# Mutating a minibinder against mimivirus protein R325

A loop tyrosine is the landmark of this site on R325, an uncharacterized protein of Acanthamoeba polyphaga mimivirus. The starting design, an 82-residue minibinder, gathered helix and loop side chains around it.

Target sequence: SYVKSDITNKSYLVQNLPNKEEAAHILGIIDKRISILDDYLRENINKFTEYKPYIEQFNNRIKKLTLYENAPDGKYTSFTVDKGKEIALCLRSRKTGQIHDINLVMYVTLHELAHVACPETDHTELFKKIFIFLIKISIDLNIYKHIDYEADPAEYCGLVIDEDLLK

Starting binder: SWVREAREAAVEFYDVMERKVGLLTERIVDAFRNLVARIEARDREGARRGLSAFIRAVEERGIDFFQGSDILRREVEEALNQ

The predicted pose of the binder on its target:
């Protein structure tokens, strides 16, 4: 079902489950944070000359992003289609059934955004470099808080997040 | 057996991708068919190359599941290494 977020005044496709308004609210926050990140990178691109081609690709690809909730299917959860035309996010813990902490969802979002920005497939050294860059910028913008998931792994929709790329 | 385990892992990922994304490119379909054929032929090295080609075809279409390629590689490669 489509539910409107009071953060963005946009409607998001969410599962027709309990707390669907909370799911739409979280997507609204994520959508706004993506916009904040995109605006900052575009406005400050000349400060990041090493990353300029990746920022340009990111800016171009997320202009028409459709963001929605994904129901997990087996062990496969959040996904991206056509390098950022769609990002479908799993929002609900398999341990508790509740909406995940926004910071955890933002980590997964940043991972998918790194794929949008990166011209290479797979988790190459360049992918890791771009992902780290996006994480650091997001921390500076207060749209992400650093968590050492290697020391304190988190359950995400039945998966385990257990890396800290800032170490 | 490793053949069943490897095929089931590949089929699970393919079926999820088809359900979530819908229409897949001919390149993805062909790469998947080749991967399964290598597994069923018990051709370990061909299956490894086929797995990489399949994942590449998926990613070049711009499809990415969070930790998805890592899960798929781990499950298929663990089966292949038995």
């Amino acid at each position: 079902s489509y539910v409107k977020s009071d953060i963005t005044n946009k409607s998001y496709l969410v599962q027709n489950l309990p707390n669907k308004e909370e799911a739409a609210h979280i997507l609204g926050i994520i959508d706004k944070r993506i916009s904040i990140l995109d605006d900052y990178l575009r406005e400050n691109i000349n400060k990041f000359t090493e990353y300029k081609p990746y920022i340009e690709q990111f800016n171009n690809r997320i202009k028409k992003l459709t963001l929605y909730e994904n129901a997990p299917d087996g062990k496969y959860t959040s996904f991206t289609v056509d390098k950022g035309k769609e990002i479908a996010l799993c929002l609900r813990s398999r341990k508790t059934g509740q909406i995940h902490d926004i910071n955890l969802v933002m980590y997964v979002t940043l991972h998918e955004l790194a794929h949008v920005a990166c011209p290479e497939t797979d988790h190459t050294e360049l992918f890791k470099k771009i992902f780290i860059f996006l994480i650091k910028i997001s921390i500076d913008l207060n749209i992400y808080k650093h968590i050492d998931y290697e020391a304190d792994p988190a359950e995400y929709c039945g998966l385990v997040i257990d890396e800290d790329l800032l170490k | 057996s490793w053949v069943r385990e490897a095929r089931e892992a590949a089929v699970e990922f393919y079926d999820v991708m088809e359900r979530k994304v819908g229409l897949l490119t001919e390149r993805i379909v062909d790469a998947f068919r080749n991967l399964v054929a290598r597994i069923e032929a018990r051709d370990r090295e061909g299956a490894r190359r086929g797995l990489s080609a399949f994942i590449r075809a998926v990613e070049e279409r711009g499809i990415d599941f969070f930790q998805g390629s890592d899960i798929l590689r781990r499950e298929v490669e663990e089966a292949l290494n038995q």

All structures and outcomes here were computationally predicted, and none was tested experimentally.

The landmark, target Tyr76, touched binder Glu12, Phe13, Val16, Phe65 and Ile71. In the binder's loop, Gly62, Asp64 and Phe66 made backbone hydrogen bonds along target Ser78 to Lys83, and Phe66 reached into a largely hydrophobic pocket. Below, residues belong to the binder unless assigned to the target. Each trial was built on, and compared with, the best design so far: the baseline.

## Trial 1: Phe13Met + Lys20Tyr + Gln67Leu

Once Phe13Met + Lys20Tyr + Gln67Leu was introduced, predicted binding became far weaker. Phe13 had rested against target Tyr76, while Lys20 and Gln67 had hydrogen-bonded to target Asn70 and Val160, respectively. The variant could not be placed reliably, leaving its contacts unknown.

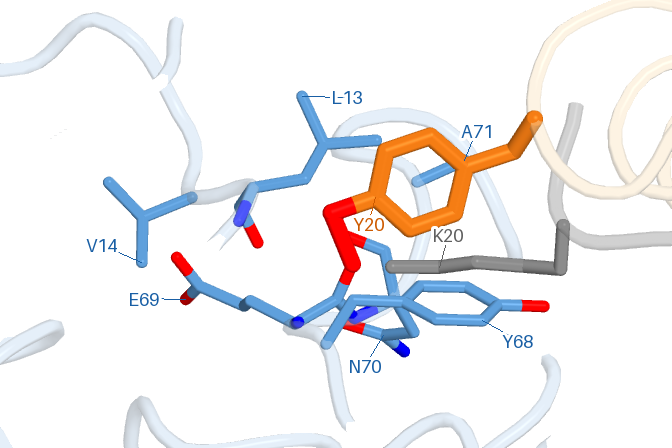
Lys20Tyr near target Tyr68, Asn70 and Ala71, with the old binder overlaid on the new pose (old side chain gray, new orange, target blue). These views use one predicted model apiece and draw its polar contacts as dashes; the description keeps to bonds found in a majority of the models.

## Trial 2: Phe13Ile + Lys20Trp + Gly62Asn

For Phe13Ile + Lys20Trp + Gly62Asn, the prediction was greatly reduced binding. No trustworthy arrangement emerged. Gly62 had bonded to the backbone of target Asp82 and Lys83, perhaps relying on glycine's flexibility, but the Phe13 ring and Lys20 amine disappeared too.

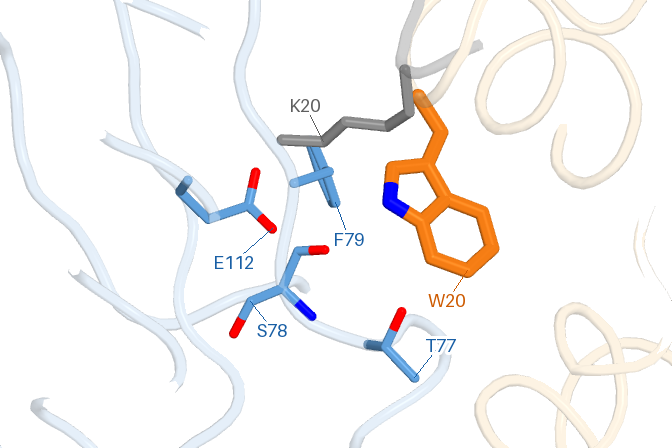
Lys20Trp near target Ser78 and Phe79, with the old binder overlaid.

## Trial 3: Val16Asp + Glu59Gln + Phe65Leu

Here Val16Asp + Glu59Gln + Phe65Leu was examined, and modelled binding was slightly enhanced. Asp16 hydrogen-bonded to the backbone of target Lys75 and Tyr76, which valine's side chain cannot do. Gln59 removed a negative charge beside target Asp122, and Leu65 still touched target Tyr76 and Phe79. Although Arg19 lost its salt bridge to target Asp73, this became the baseline.

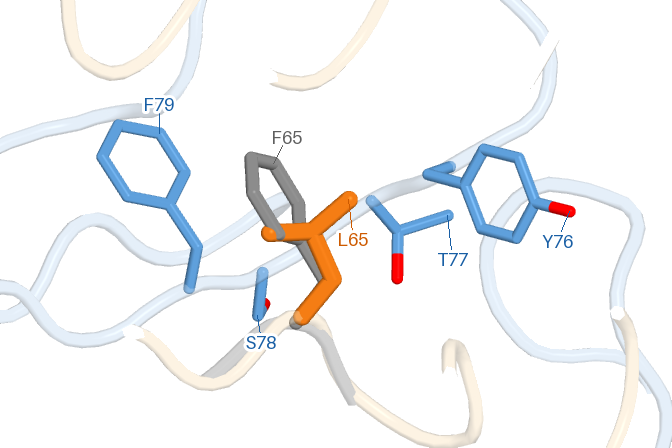
Phe65Leu beside target Tyr76 and Phe79.

## Trial 4: Gly62Thr + Ser69His + Glu75Trp

With Gly62Thr + Ser69His + Glu75Trp, the design became a much weaker predicted binder. Its placement was uncertain. Branched threonine may have strained the loop, and tryptophan could not replace Glu75's salt bridge to target Lys75. Ser69 had only grazed the target.

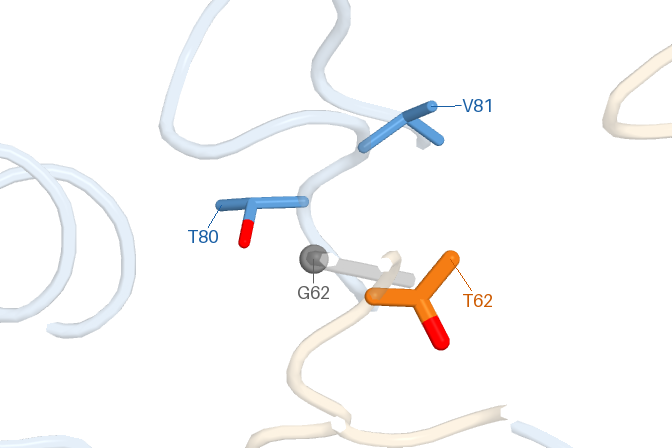
Gly62Thr near target Thr80 and Val81, with the old binder overlaid.

## Trial 5: Phe13Met + Phe66His + Glu75Phe

The computed verdict on Phe13Met + Phe66His + Glu75Phe was sharply reduced binding. Phe66 had nestled against target Val108, Tyr156 and Ile161, surroundings that probably suit polar histidine poorly. Without a dependable structure, this could not be separated from losing Phe13 and Glu75.

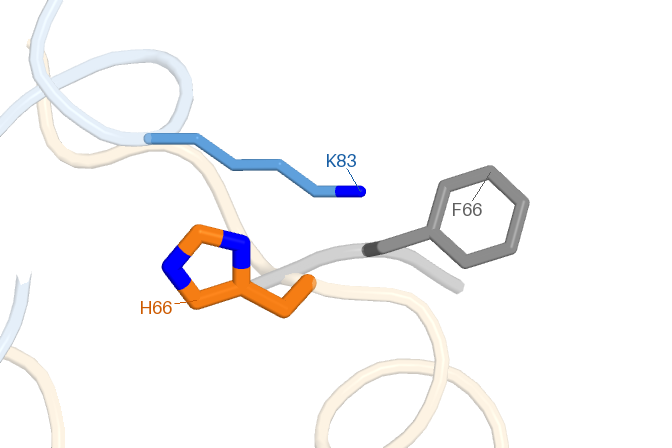
Phe66His near target Lys83, with the old binder overlaid.

## Trial 6: Phe13Leu + Val21Met + Asp64Gly

When Phe13Leu + Val21Met + Asp64Gly was examined, expected binding was greatly diminished. The original residues had touched target Tyr76, Val81 and His115, respectively. Glycine may have loosened the loop, but the new geometry was too uncertain to tell.

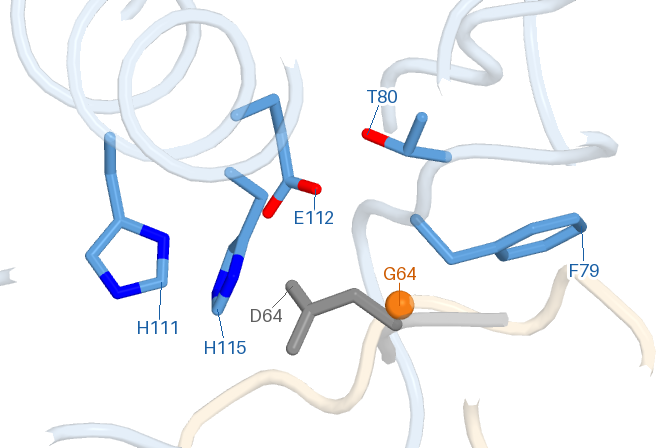
Asp64Gly near target Thr80, Glu112 and His115.

## Trial 7: Asp16Glu + Gln59Glu + Leu65Phe

Once Asp16Glu + Gln59Glu + Leu65Phe went in, predicted binding became slightly tighter. The longer Glu16 kept aspartate's hydrogen bonds and also reached target Gly74, while Arg19 regained its salt bridge. Positions 59 and 65 reverted with little change in partners, so this new baseline differed from the start only by Val16Glu.

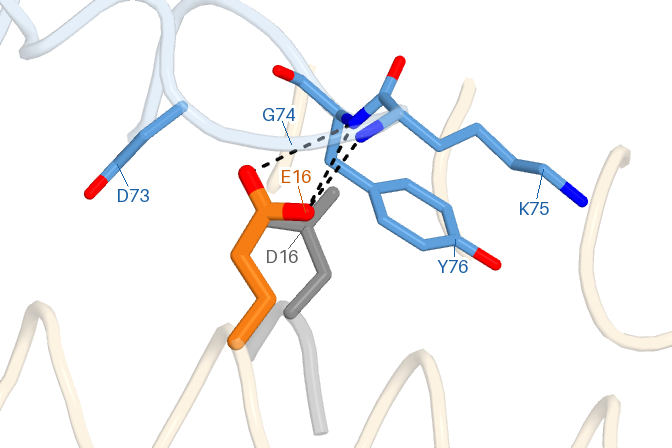
Asp16Glu beside target Gly74, Lys75 and Tyr76.

## Trial 8: Val29Ala + Asp64Tyr + Ile71Met

For Val29Ala + Asp64Tyr + Ile71Met, the prediction was enhanced binding. Tyr64 kept the backbone bond to target Thr80 and lay against target His115, without aspartate's like charge near target Glu112. Flexible Met71 touched target Lys75 as well as Tyr76 and Leu159, whereas position 29 had no steady contact. Relieved repulsion and better packing were both plausible causes, and all three mutations entered the baseline.

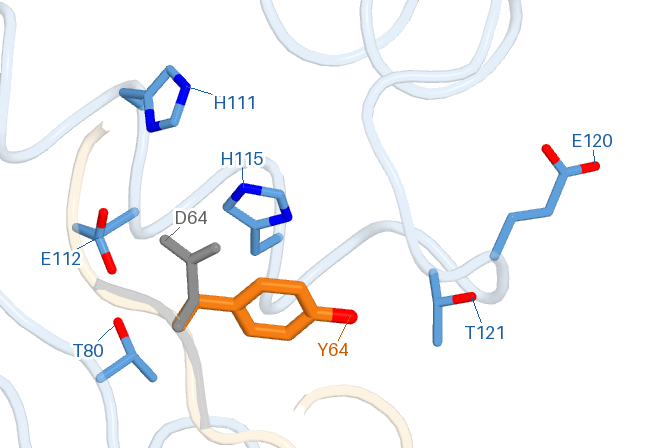
Asp64Tyr beside target Thr80, Glu112 and His115.

## Trial 9: Tyr64His + Gln67Glu + Met71Gln

Here Tyr64His + Gln67Glu + Met71Gln was tried, and computed binding was diminished. His64 retained tyrosine's partners, but Glu67, lacking an amide donor, lost the bond to the backbone of target Val160. Polar Gln71 also gave up target Leu159. Either loss may have mattered.

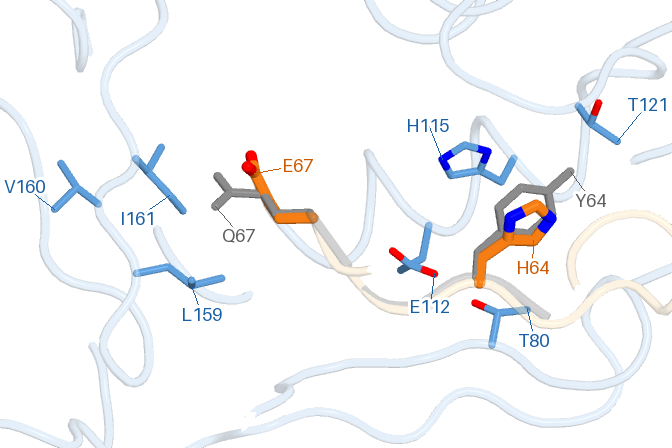
Tyr64His + Gln67Glu near target His115, Leu159 and Val160.

## Trial 10: Val11Glu + Glu16Val + Ser52Ala

With Val11Glu + Glu16Val + Ser52Ala, predicted binding became neither clearly tighter nor weaker, and the baseline stayed. Val16 gave up hydrogen bonds to the target backbone but leaned on target Asp73 and Tyr76. Positions 11 and 52 had no lasting contacts. Glu16's bonds therefore seemed dispensable in this background.

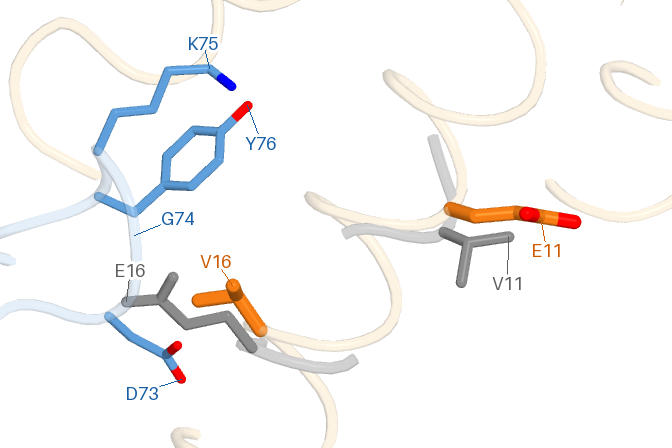
Glu16Val + Val11Glu, shown with target Asp73 through Tyr76.

## Trial 11: Arg61Asp + Tyr64Ser + Phe66His

The modelled result of Arg61Asp + Tyr64Ser + Phe66His was severely reduced binding. Asp61 lost the salt bridge to target Asp82, and small Ser64 no longer reached target His115. His66 gained hydrogen bonds to target His111 and Glu112 but left target Tyr156, Leu159 and Ile161. The new polar bonds apparently could not repay the combined losses.

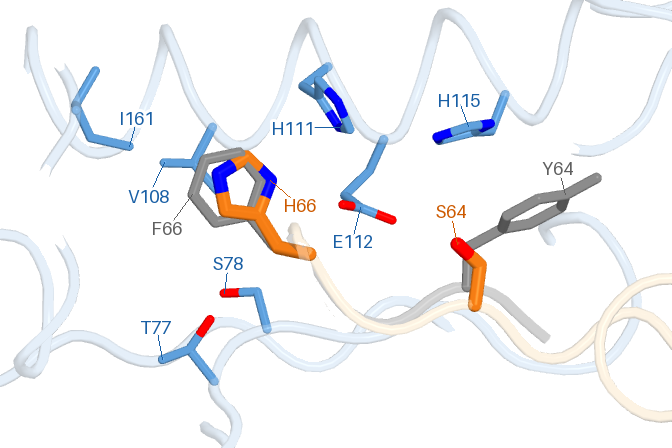
Phe66His + Tyr64Ser near target Val108, His111, Glu112 and His115.

## Trial 12: Asp15Glu + Gln67Met + Asn81Ala

Here Asp15Glu + Gln67Met + Asn81Ala was examined; predicted binding was essentially unaffected, and the baseline held. Met67 stayed against target Leu159 without bonding to target Val160, suggesting that bond was not essential. Positions 15 and 81 remained off the interface, while Asp70 gained a hydrogen bond to target His123.

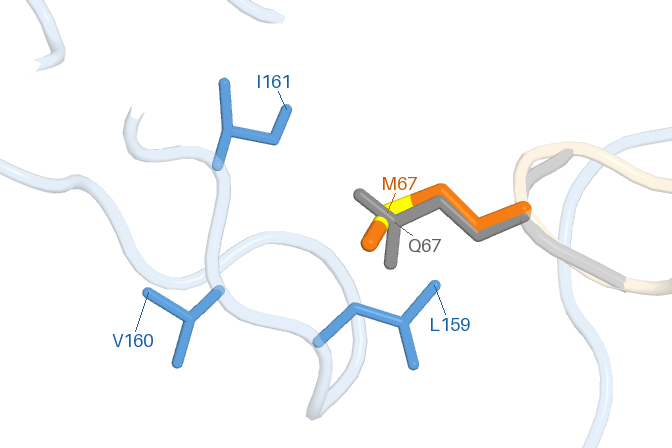
Gln67Met beside target Leu159, Val160 and Ile161.

## Trial 13: Lys20His + Glu59Gln + Tyr64His

Once Lys20His + Glu59Gln + Tyr64His was introduced, computed binding became far weaker. Shorter His20 touched only target Phe79, losing lysine's hydrogen bonds to target Asn70, Ala71 and Asp73, and Glu16's bonds vanished too. Gln59 kept its partners and His64 added hydrogen bonds, making position 20 the likeliest cause, though it was not isolated.

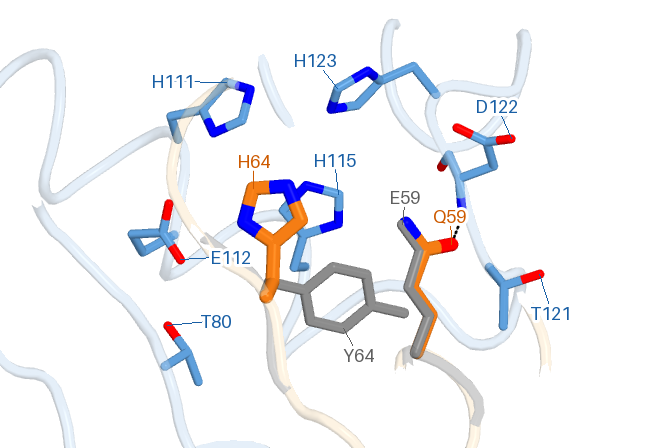
Tyr64His + Glu59Gln near target Glu112, His115 and Asp122.

## Trial 14: Glu60Asn + Arg61Asn + Asp70Leu

For Glu60Asn + Arg61Asn + Asp70Leu, the prediction was little change in binding, so the baseline remained. Asn61 lost the salt bridge to target Asp82, while Leu70 settled against target His123, possibly compensating. Position 60 only brushed the target either way.

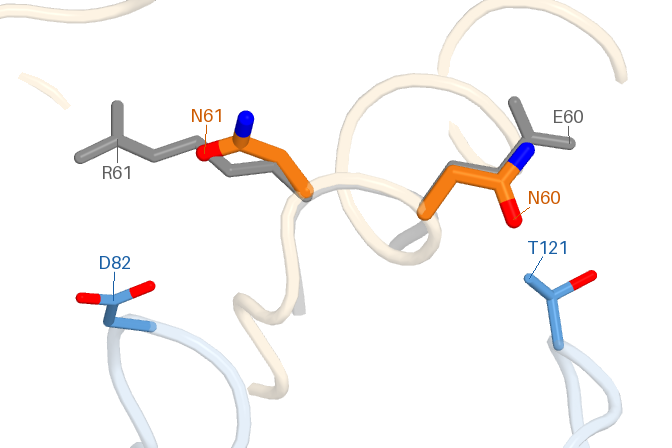
Arg61Asn + Glu60Asn near target Asp82 and Thr121.

## Trial 15: Tyr64His + Gln67Pro + Met71Gln

When Tyr64His + Gln67Pro + Met71Gln was examined, modelled binding was greatly diminished. As in trial 9, contacts with target Val160 (from position 67) and Leu159 (from 71) were lost. Only proline in place of glutamate distinguished the variants, so the larger drop may reflect its rigid backbone next to Phe66.

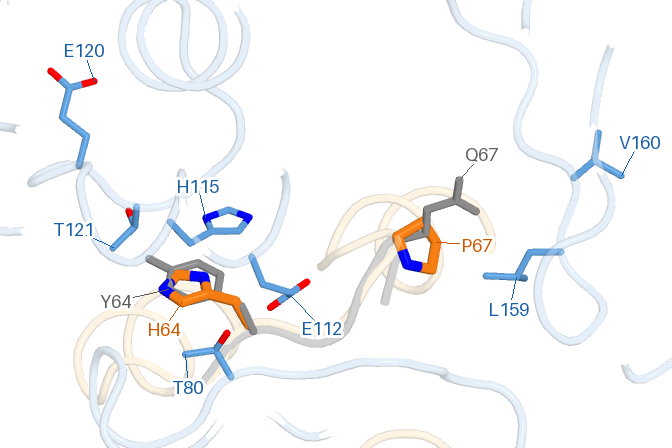
Tyr64His + Gln67Pro near target His115, Leu159 and Val160.

## Trial 16: Glu16Thr + Gly62Asn + Arg73Tyr

With Glu16Thr + Gly62Asn + Arg73Tyr, expected binding became much weaker. No convincing docked structure resulted. Since position 16 had tolerated valine, suspicion fell more on losing the loop glycine or Arg73's salt bridge to target Asp122.

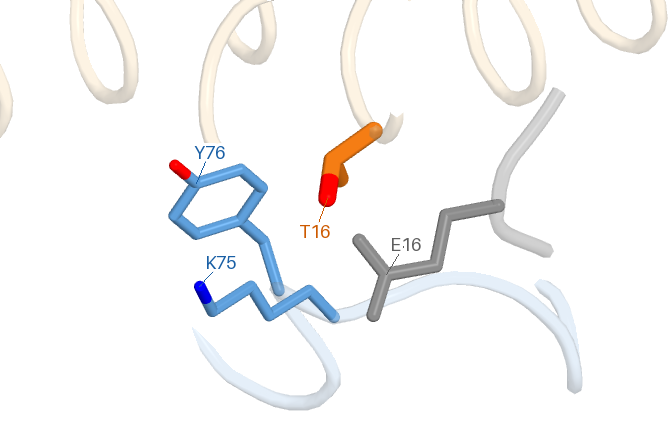
Glu16Thr near target Lys75 and Tyr76, with the old binder overlaid.

## Trial 17: Glu59Tyr + Ile63Asn + Arg73Asp

The computed verdict on Glu59Tyr + Ile63Asn + Arg73Asp was greatly reduced binding. Glu59 and Arg73 had both engaged target Asp122, which Asp73 on the binder might repel. Ile63 had scarcely met the target but may have supported the binder's fold. The uncertain placement left these ideas unresolved.

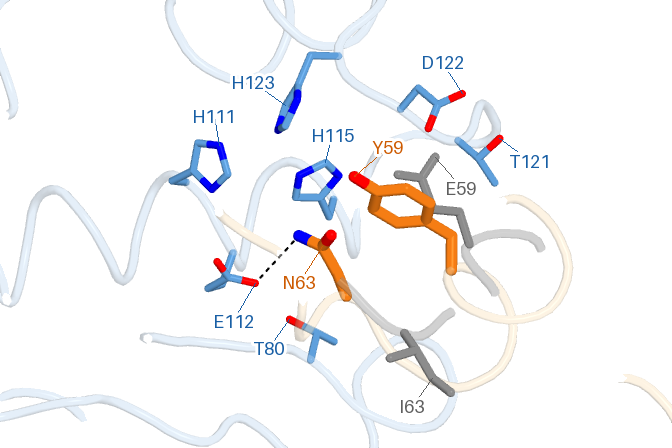
Ile63Asn + Glu59Tyr near target Thr80, Thr121 and Asp122.

## Trial 18: Ala29Arg + Tyr64Asp + Met71Leu

Here Ala29Arg + Tyr64Asp + Met71Leu was tried, and predicted binding was diminished. Asp64 returned a probably unfavorable negative charge to the vicinity of target Glu112. Leu71 also missed target Leu159, and Arg73 lost its salt bridge. Position 29 still had no steady partner.

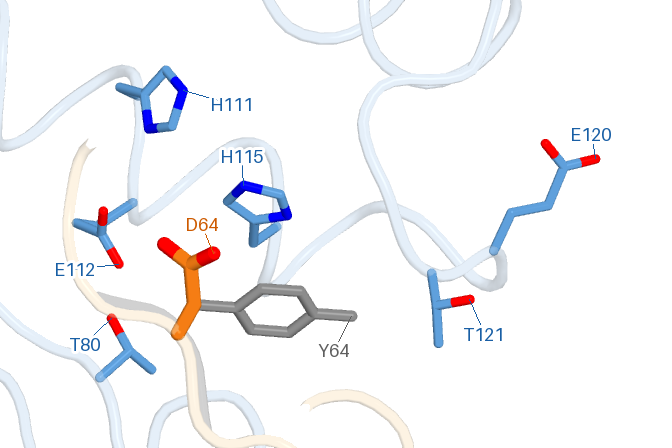
Tyr64Asp beside target Thr80, Glu112 and His115.

## Trial 19: Glu16Val + Tyr64Asp + Met71Ile

Once Glu16Val + Tyr64Asp + Met71Ile was introduced, modelled binding became far weaker. Val16 lost glutamate's hydrogen bonds and Asp64 again faced target Glu112, although Ile71 kept methionine's partners. This was the starting design plus Val29Ala, suggesting that alanine alone contributed little.

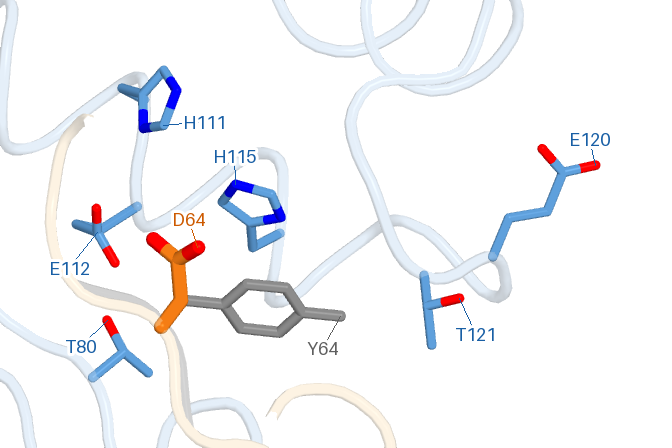
Tyr64Asp near target His111, Glu112 and His115.

## The overall best design

The best design came from trial 8 and carried Val16Glu + Val29Ala + Asp64Tyr + Ile71Met. It was predicted to bind far better than the start, with a confidently modelled interface.

Final binder: SWVREAREAAVEFYDEMERKVGLLTERIADAFRNLVARIEARDREGARRGLSAFIRAVEERGIYFFQGSDMLRREVEEALNQ

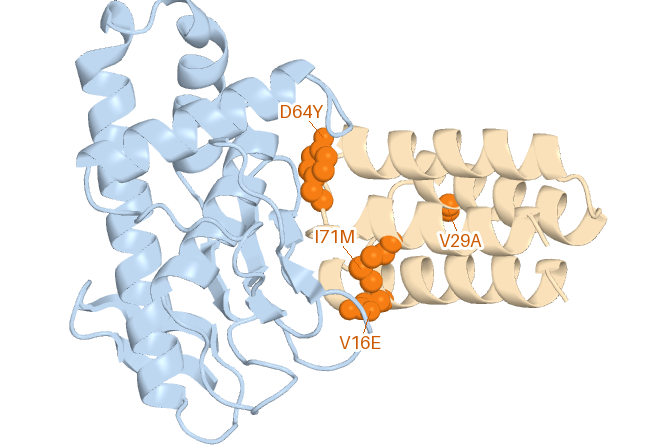
The final complex, with the target pale blue, the binder pale orange and side chains differing from the start as orange spheres.

## What this target wants from a binder

The predictions favored a binder loop paired with the backbone of target Ser78 to Lys83: glycine at 62, tyrosine at 64 against target His115, and phenylalanine at 66 in the hydrophobic pocket. Around target Tyr76, they favored Phe13, a hydrophobic residue at 65, and methionine at 71 extending to target Leu159.

At the rim, the preferred designs kept Lys20's long hydrogen-bonding side chain, Arg73 opposite target Asp122, and Glu75 opposite target Lys75. Glutamate at 16 helped modestly in the starting background, while Asn61 and Met67 were tolerated.

Because mutations came in groups, most single-position lessons remain inferences. With that caution, the predictions argued against an acid at 64 near target Glu112, histidine at 20 or 66, proline at 67, glutamine at 71, and replacing Phe13 or Gly62.